Student: The target is an invasion protein from Hyphomicrobiales: MKHLTSPTVLLALICAGSAFAQAQRSPAAAQGQQRPAAAAPAPGGVSQPDNTTATYGDWTHRCQQGVGTRICEVVQTLQVQGQQGPVALVAVGRPVKTEPYKLVVQVAPNVTLGPNAGVRVALGEKDEGTLAAFSRCIPGGCFAEVSMSEDLLKRWRGYSDGGQLRFQDAANRPVTLPFSFRGFQAAAEALAREP

The starting nanobody, numbered sequentially along its chain, is: QVQLVESGGSLVQPGGSLRLSCAASGRITSNLVMGWFRQAPGKEREFVAAIFWSSGSTNYADSAKGRFTLSRDNTKNTVYLQMNSLKPDDTAVYYCAARDYFSGRDPSPRKIYWGQGTQVTVSS

Predicted complex (target, then binder):
Amino acid sequence: MKHLTSPTVLLALICAGSAFAQAQRSPAAAQGQQRPAAAAPAPGGVSQPDNTTATYGDWTHRCQQGVGTRICEVVQTLQVQGQQGPVALVAVGRPVKTEPYKLVVQVAPNVTLGPNAGVRVALGEKDEGTLAAFSRCIPGGCFAEVSMSEDLLKRWRGYSDGGQLRFQDAANRPVTLPFSFRGFQAAAEALAREP
Amino acid sequence: QVQLVESGGSLVQPGGSLRLSCAASGRITSNLVMGWFRQAPGKEREFVAAIFWSSGSTNYADSAKGRFTLSRDNTKNTVYLQMNSLKPDDTAVYYCAARDYFSGRDPSPRKIYWGQGTQVTVSS
């Protein structure tokens, strides 16, 4: 019962802008390198600026620094009419070019957990969808992920209708959230050109 | 959430070899990227090598290619940097680093975890 621990409270504690204080806020960021060894490394070979974004229809291609390379993804945030702020996020990316793409869905923390719990990501109403299994929950939401095969990525690049995210809320009720493929092909091409 | 402890730094002669270890503890996931950076006196910290935990795929800086090999032992949650044909220019404090790769809006996965460093000295 108490095991999901106040999703709202956890949201505030971790995803609040103040959380950046621990990782990036370095107030003075002044030196970025004030903790001699652990502070702000100067990774060679990455372009400046360290964070970039570009929008393709309903998708955003965004990049940031990783360990030795940039980490890039294409992402869509989902909103529901009448709700404040996004209710879900769909992202496709990979840690390095030699790895398969990973599909990640973030939904609100109020979901059913357990074996085989996750988000079905479907191309239209008749598609059974691909199960992205829940891997973890934090105050910002629960994350579902699955490796994205080349065949699935090819289907996504060629798809032009709406998609669906399907999962169960904490009361075991079915939830369906629509998402868009508008701009995905162009965003995915941009992602593929990253080293 | 992740703690990194380096070991293996030592004094070696030019042309010698040395093996560094970085043991990871805490919450280790299949999406972890681990690697090594180094900082010579008076210079900026520079990237040396990285490995993606789940696949073992590696990436090396040009200064490390051909001389350094990065590997992992999943049973010990440890990565190793084998350094061969060492030169005085390799003298530096070597730092282990790790980042959990997750897509989404969670700022926690974007934090780079750092070890305390281990000194490598190649004396001519």
């Amino acid at each position: 019962m108490k095991h999901l621990t106040s999703p709202t409270v956890l949201l505030a504690l971790i995803c609040a802008g103040s959380a950046f204080a621990q990782a990036q806020r370095s107030p003075a960021a002044a030196q970025g390198q004030q903790r001699p060894a652990a502070a702000a490394p100067a990774p060679g070979g990455v372009s400046q600026p360290d964070n970039t974004t570009a929008t393709y229809g309903d998708w955003t291609h965004r990049c940031q620094q990783g360990v030795g390379t940039r980490i890039c993804e294409v992402v869509q945030t989902l909103q529901v009419q009448g709700q404040q702020g996004p209710v879900a996020l769909v992202a496709v990316g990979r840690p390095v070019k030699t790895e398969p793409y990973k599909l990640v869905v973030q939904v609100a923390p109020n979901v059913t957990l357990g074996p085989n719990a996750g988000v079905r990501v479907a191309l239209g109403e008749k598609d059974e969808g691909t199960l992205a299994a829940f891997s973890r929950c934090i105050p910002g939401g629960c994350f579902a992920e699955v490796s994205m095969s080349e065949d699935l990525l090819k289907r996504w690049r060629g798809y032009s209708d709406g998609g669906q995210l399907r999962f169960q809320d904490a009361a075991n009720r079915p939830v369906t959230l629509p998402f868009s493929f508008r701009g995905f092909q162009a965003a995915a091409e941009a992602l593929a050109r990253e080293p | 959430q992740v703690q990194l402890v380096e070991s293996g730094g030592s004094l070696v002669q030019p042309g010698g070899s040395l093996r560094l270890s970085c043991a990871a503890s805490g919450r280790i996931t299949s999406n972890l990227v681990m690697g090594w950076f180094r900082q010579a006196p008076g210079k900026e910290r520079e990237f040396v090598a990285a490995i993606f935990w789940s696949s073992g795929s590696t990436n090396y800086a040009d200064s490390a290619k051909g001389r350094f090999t990065l590997s992992r032992d999943n049973t010990k949650n440890t990565v190793y940097l084998q350094m061969n044909s060492l030169k005085p220019d390799d003298t530096a404090v070597y730092y282990c680093a790790a980042r959990d790769y997750f897509s989404g809006r969670d700022p926690s996965p974007r934090k780079i975890y750092w070890g305390q460093g281990t000194q490598v000295t190649v004396s001519s």

Tutor: All the structures and outcomes here are model predictions, untested by experiment.

Student: Do S103R and R110K together improve recognition of the target?

Tutor: Yes, predicted recognition improves, and this variant becomes the template. In CDR3, Ser103 only grazed the target's Glu73. Arg103 reaches its Arg62 and Gln64 and hydrogen-bonds to the Cys63 backbone, despite sharing Arg62's charge. Lys110 gains a backbone hydrogen bond to target Gln64. The pose also shifts, so neither change can take sole credit.

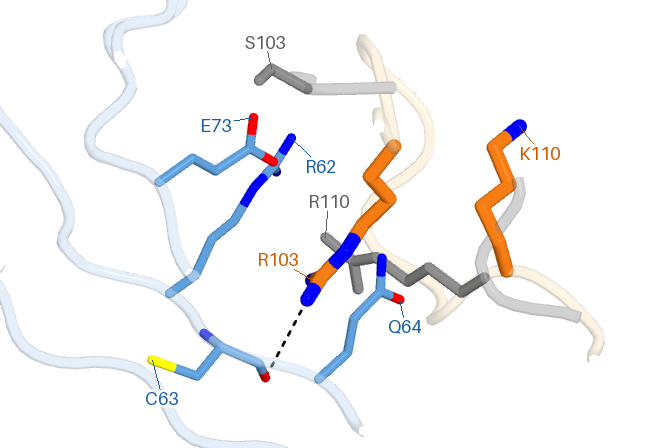
S103R and R110K near target Arg62, Cys63, Gln64 and Glu73, with old side chains gray, new ones orange and target residues blue. In every panel, a dashed line is a polar contact in that particular model; the text counts only contacts that most of the models share.

Student: Would swapping the template for the F102R variant improve our hit?

Tutor: No, it's a predicted setback. The Phe102 ring rests against the target's Lys102 and Val104. Arginine trades that for a backbone hydrogen bond to target Gln64, and binder Asn31 loses its hydrogen bonds as the pose moves. This patch seems to suit a nonpolar ring better than a positive charge.

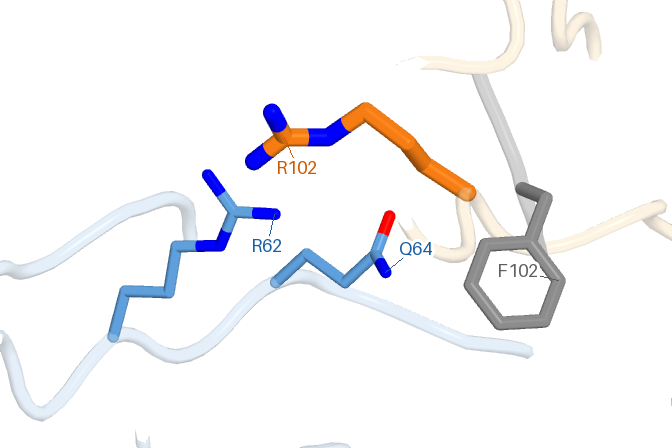
F102R with target Arg62 and Gln64.

Student: Does the variant with R99Y and G104W retain less affinity than the template?

Tutor: Yes, it is predicted to retain far less. In the template, CDR3's Arg99 lies along target Gln64 to Gly66, and Gly104 hydrogen-bonds through its backbone to target Arg62. The variant has no reliable pose, so crowding by either ring is only a guess.

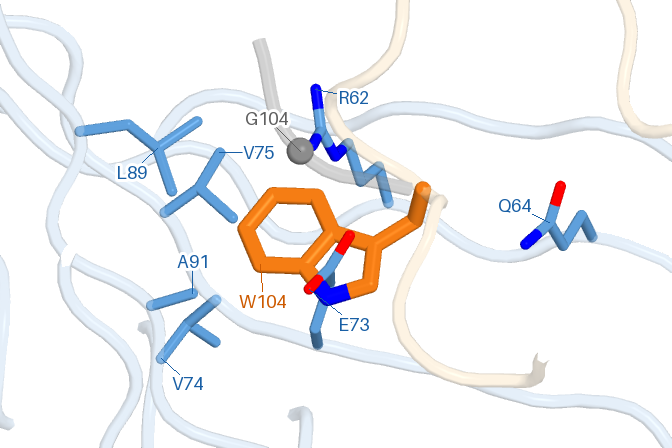
G104W laid onto the template's pose, near target Arg62, Glu73 and Leu89.

Student: Would G35A with R99G strengthen the binder's grip?

Tutor: No, the modelled grip weakens. Position 35 in CDR1 only brushes target Val67 either way. Gly99 gives up arginine's contacts with target Gln64 and Gly66 and its hydrogen bond to the Gln65 backbone. That loss is the likelier cause, though the pair doesn't isolate it.

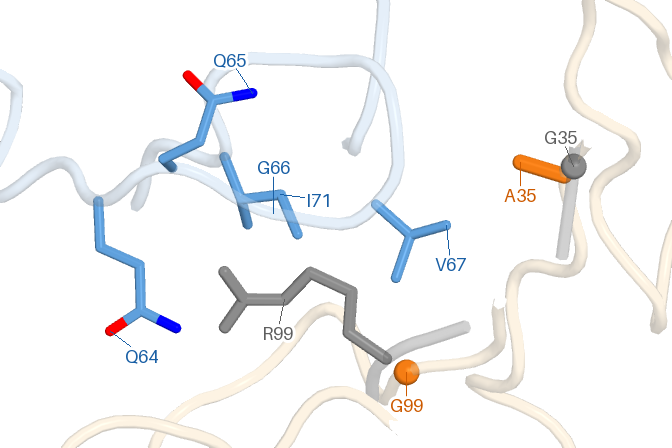
R99G and G35A with target Gln64 to Val67 and Ile71.

Student: Would K110D tighten or loosen the grip?

Tutor: Neither, the predictions suggest, so Lys110 stays. Aspartate loses the backbone hydrogen bond to target Gln64, while binder Arg103 gains a bond to that residue. Lysine's charge apparently contributes little here.

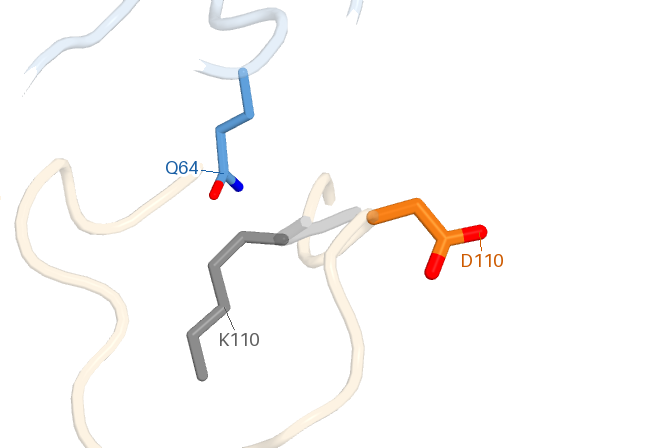
K110D with target Gln64.

Student: Do N31H and F102S improve recognition?

Tutor: No, predicted recognition worsens. They remove Asn31, which hydrogen-bonds from CDR1 to target Lys102 and Glu145, and the binder's ring beside target Val104. No dependable pose emerges, so I can't say which loss matters more.

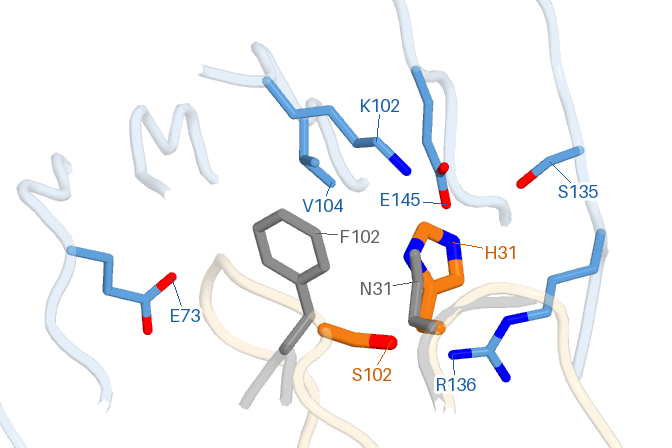
F102S and N31H laid onto the template's pose, near target Lys102, Val104 and Glu145.

Student: Would trading the template for the R99V variant improve our hit?

Tutor: Yes, it's a large predicted improvement, and the new template. Valine gives up arginine's hydrogen bond to the target's Gln65 backbone but nestles against its Gly66, Val67 and Ile71. Binder residues 101 to 103 also gain contacts. A compact hydrophobic side chain probably fits this nonpolar patch better than a long charged one, while glycine offers it almost nothing.

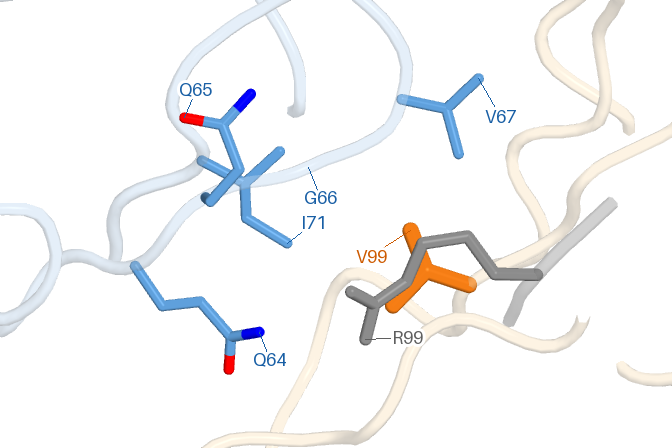
R99V with target Gln64 to Val67 and Ile71.

Student: Does the G104K variant retain less affinity?

Tutor: Yes, much less is expected. The backbone hydrogen bond from Gly104 to target Arg62 disappears, and lysine merely skims Arg62, Leu89, Gln106 and Phe143 on the target. The loop may need glycine's small size or flexibility to sit this close.

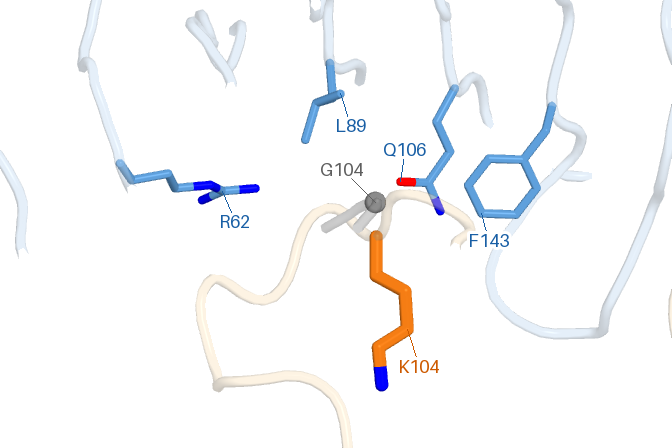
G104K with target Arg62, Leu89, Gln106 and Phe143.

Student: Would N31K with R105Y strengthen the grip?

Tutor: No, predicted binding stays roughly level, and the template stands. Lys31 replaces asparagine's hydrogen bonds with a salt bridge to target Glu145. In CDR3, Tyr105 preserves most of arginine's contacts around target Pro86 to Leu89 and Gln106, but loses its bonds to the Pro86 and Gly140 backbones. Both changes may be tolerated, or they may offset each other.

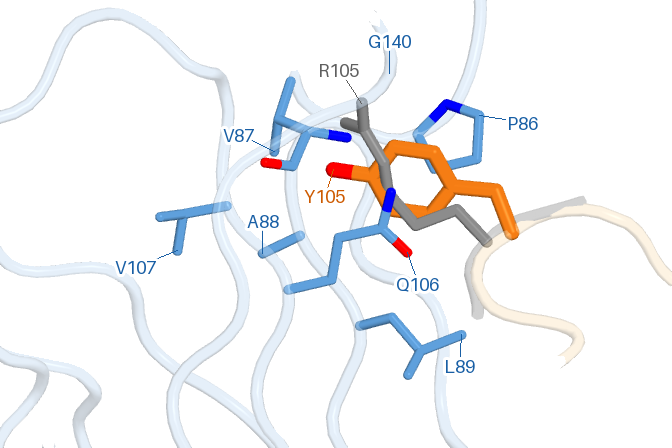
R105Y with target Pro86 to Leu89, Gln106 and Gly140.

Student: Would A50P tighten or loosen the grip?

Tutor: Likely neither, by prediction, so we keep alanine. This CDR2 residue hardly reaches target Val67, and proline makes no lasting contact. The pose adjusts, but there seems little to lose here.

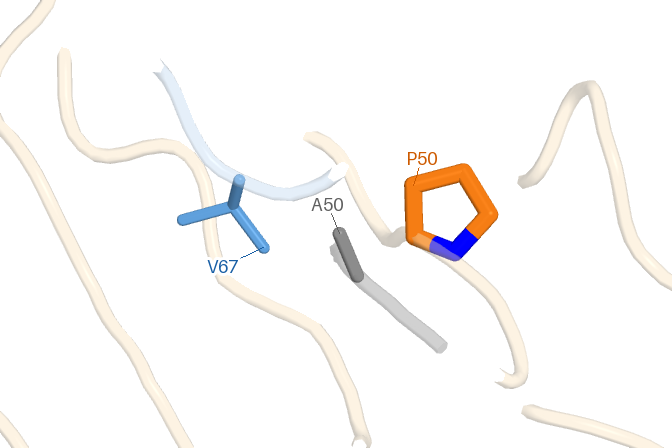
A50P with target Val67.

Student: Do S30V and N31D improve recognition?

Tutor: No, computed recognition worsens. Both original CDR1 residues hydrogen-bond to target Glu145. Val30 leans on target Phe143 instead, and Asp31 has no stable partner. Removing hydrogen-bond donors and putting a negative charge near glutamate could both hurt.

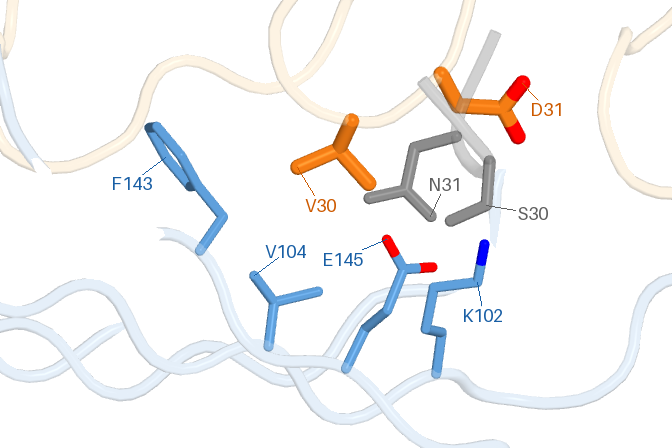
N31D and S30V with target Lys102, Val104, Phe143 and Glu145.

Student: Would moving to the variant with F52Y and K110R improve our hit?

Tutor: Yes, it's a predicted improvement, and becomes the template. In CDR2, Tyr52 keeps phenylalanine's contacts with target Pro95 and Glu99 but loses Val96. Arg110 keeps lysine's backbone bond, lies against target Gln64 and Ile71, hydrogen-bonds further to Gln64, and forms a salt bridge with Glu73. That makes arginine the likelier contributor, though it isn't isolated. It had no steady contact in the starting design, so its value seems to depend on the surrounding pose.

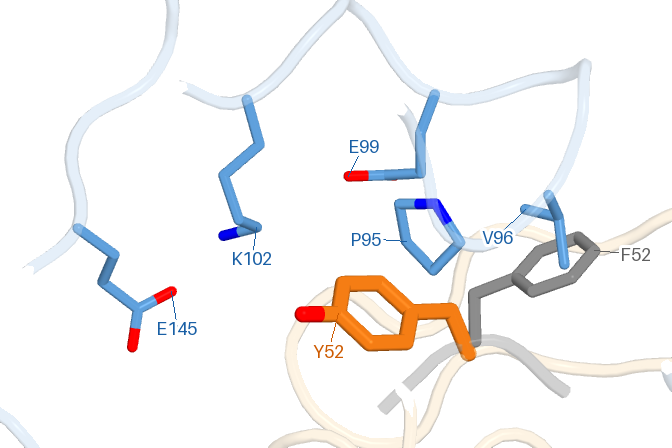
F52Y with target Pro95, Val96, Glu99 and Lys102.

Student: Does the variant with Y101A and F102E retain less affinity?

Tutor: Yes, far less in the predictions. Tyr101 in CDR3 spans target Ile71, Arg94 and Pro95, whereas alanine reaches only Pro95. Phe102 covers target Val104, Arg136, Phe143 and Glu145. Glutamate there forms a salt bridge with Arg136 but sits near the like-charged Glu145. The bridge apparently can't make up for losing both rings.

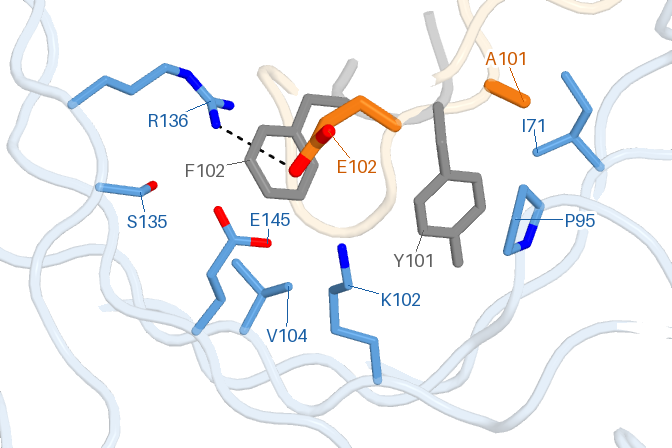
Y101A and F102E with target Ile71, Pro95, Val104, Arg136 and Glu145.

Student: Would T58I strengthen the grip?

Tutor: No, modelled binding stays about where it was, and Thr58 remains. This CDR2 residue hydrogen-bonds to target Thr98 through its backbone, while isoleucine only glances off it. That bond appears dispensable.

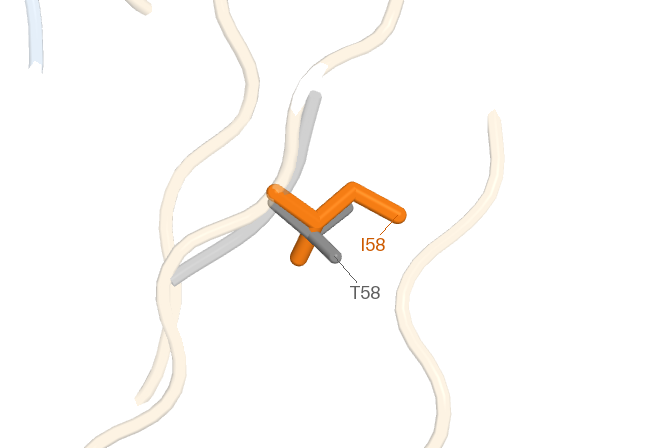
T58I, with no target residue close enough to be drawn.

Student: Would S57L with Y101R tighten or loosen the grip?

Tutor: Loosen it greatly, according to the predictions. Leucine can't make the hydrogen bonds from CDR2's Ser57 to target Thr98 and Glu99. Arg101 keeps the bond to the target's Arg94 backbone and touches Pro95, but no longer lies against Ile71 or Arg94. Either loss could be responsible.

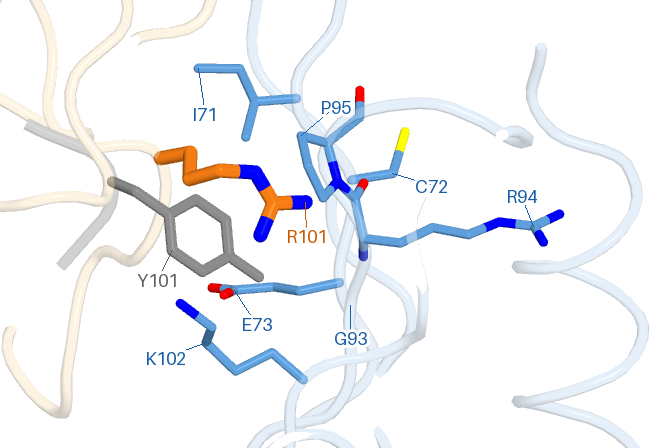
Y101R with target Ile71, Arg94 and Pro95.

Student: Does Y101L alone improve recognition?

Tutor: No, predicted recognition worsens. Leucine still meets target Ile71 and Pro95, but loses both the contact with Arg94 and the hydrogen bond to its backbone. Tyrosine's value probably lies in combining a broad ring with a hydroxyl, since none of its replacements preserves all its contacts.

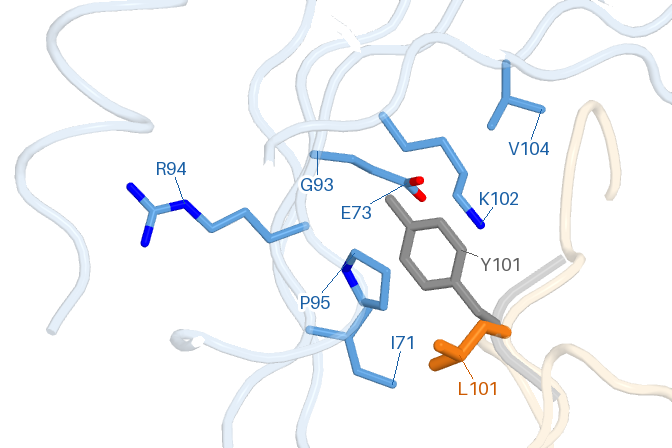
Y101L with target Ile71, Arg94 and Pro95.

Student: Would exchanging the template for the variant with R110D and I112V improve our hit?

Tutor: No, it's a major predicted setback. Asp110 loses everything arginine had with target Gln64, Ile71 and Glu73, and the shorter Val112 in CDR3 pulls back from target Gln65 and Gly66. Aspartate was harmless in place of lysine, perhaps because lysine had less to lose, but the change at 112 may also contribute.

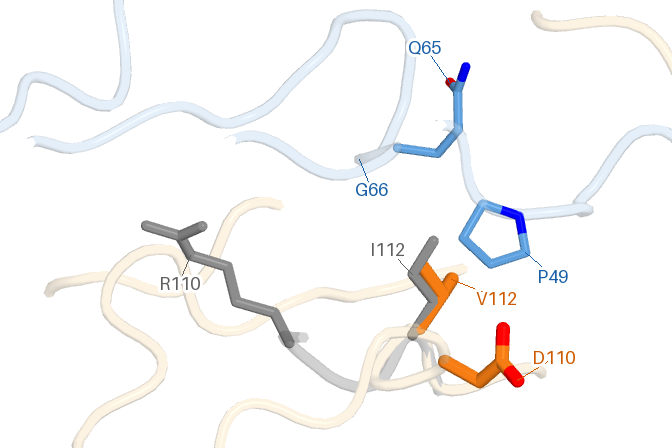
R110D and I112V with target Pro49, Gln65 and Gly66.

Student: Does the variant with S55T and G104L retain less affinity?

Tutor: Yes, it is expected to retain less. In CDR2, Thr55 keeps serine's hydrogen bond to target Glu99. Leu104 loses the backbone bond to target Arg62 and only skirts residues such as Leu89 and Phe143. Position 104 is the likelier cause, since lysine alone there also broke that bond and fared poorly.

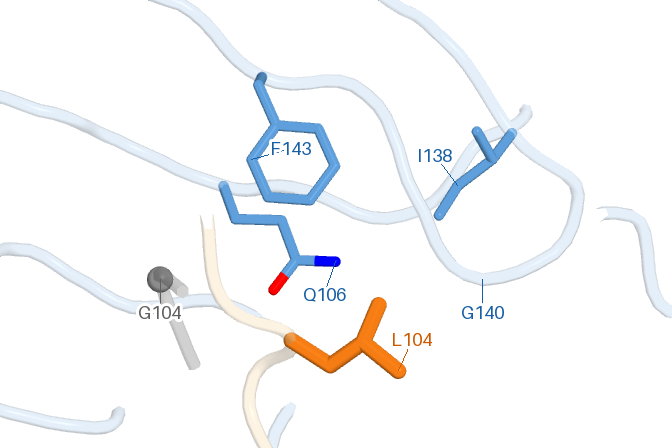
G104L with target Gln106, Ile138, Gly140 and Phe143.

Student: Which design is best overall?

Tutor: The current template, which differs from the start by F52Y, R99V and S103R, with Arg110 restored. It is predicted to bind far better than the starting nanobody, with a confidently modelled interface. Its sequence is: QVQLVESGGSLVQPGGSLRLSCAASGRITSNLVMGWFRQAPGKEREFVAAIYWSSGSTNYADSAKGRFTLSRDNTKNTVYLQMNSLKPDDTAVYYCAAVDYFRGRDPSPRKIYWGQGTQVTVSS

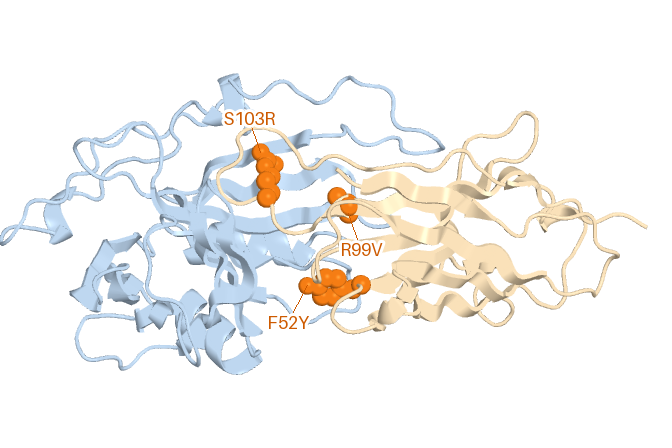
The final complex, with the target pale blue, the binder pale orange and side chains that differ from the start as orange spheres.

Student: What does this target want from a binder?

Tutor: The predictions favor an interface carried mainly by CDR3. The clearest preferences are a compact hydrophobe at 99 against target Val67 and Ile71, tyrosine at 101 against target Arg94 and Pro95, phenylalanine at 102 over target Val104 and Phe143, and glycine at 104 beside target Arg62.

With support only from paired changes, they also favor arginine at 103 and at 110, where it can reach target Glu73, and Ile112 beside target Gln65. Position 105 seems to accept arginine or tyrosine along target Pro86 to Leu89. Around this core, they favor a hydrogen-bond donor at 31 for target Glu145, an aromatic ring at 52 against target Pro95, and small hydroxyl side chains at 55 and 57 for target Glu99.

They argue against bulky side chains at 104, losing the rings at 101 or 102, a long charged residue at 99 and, more tentatively, acidic residues facing target Glu145 or in place of Arg110.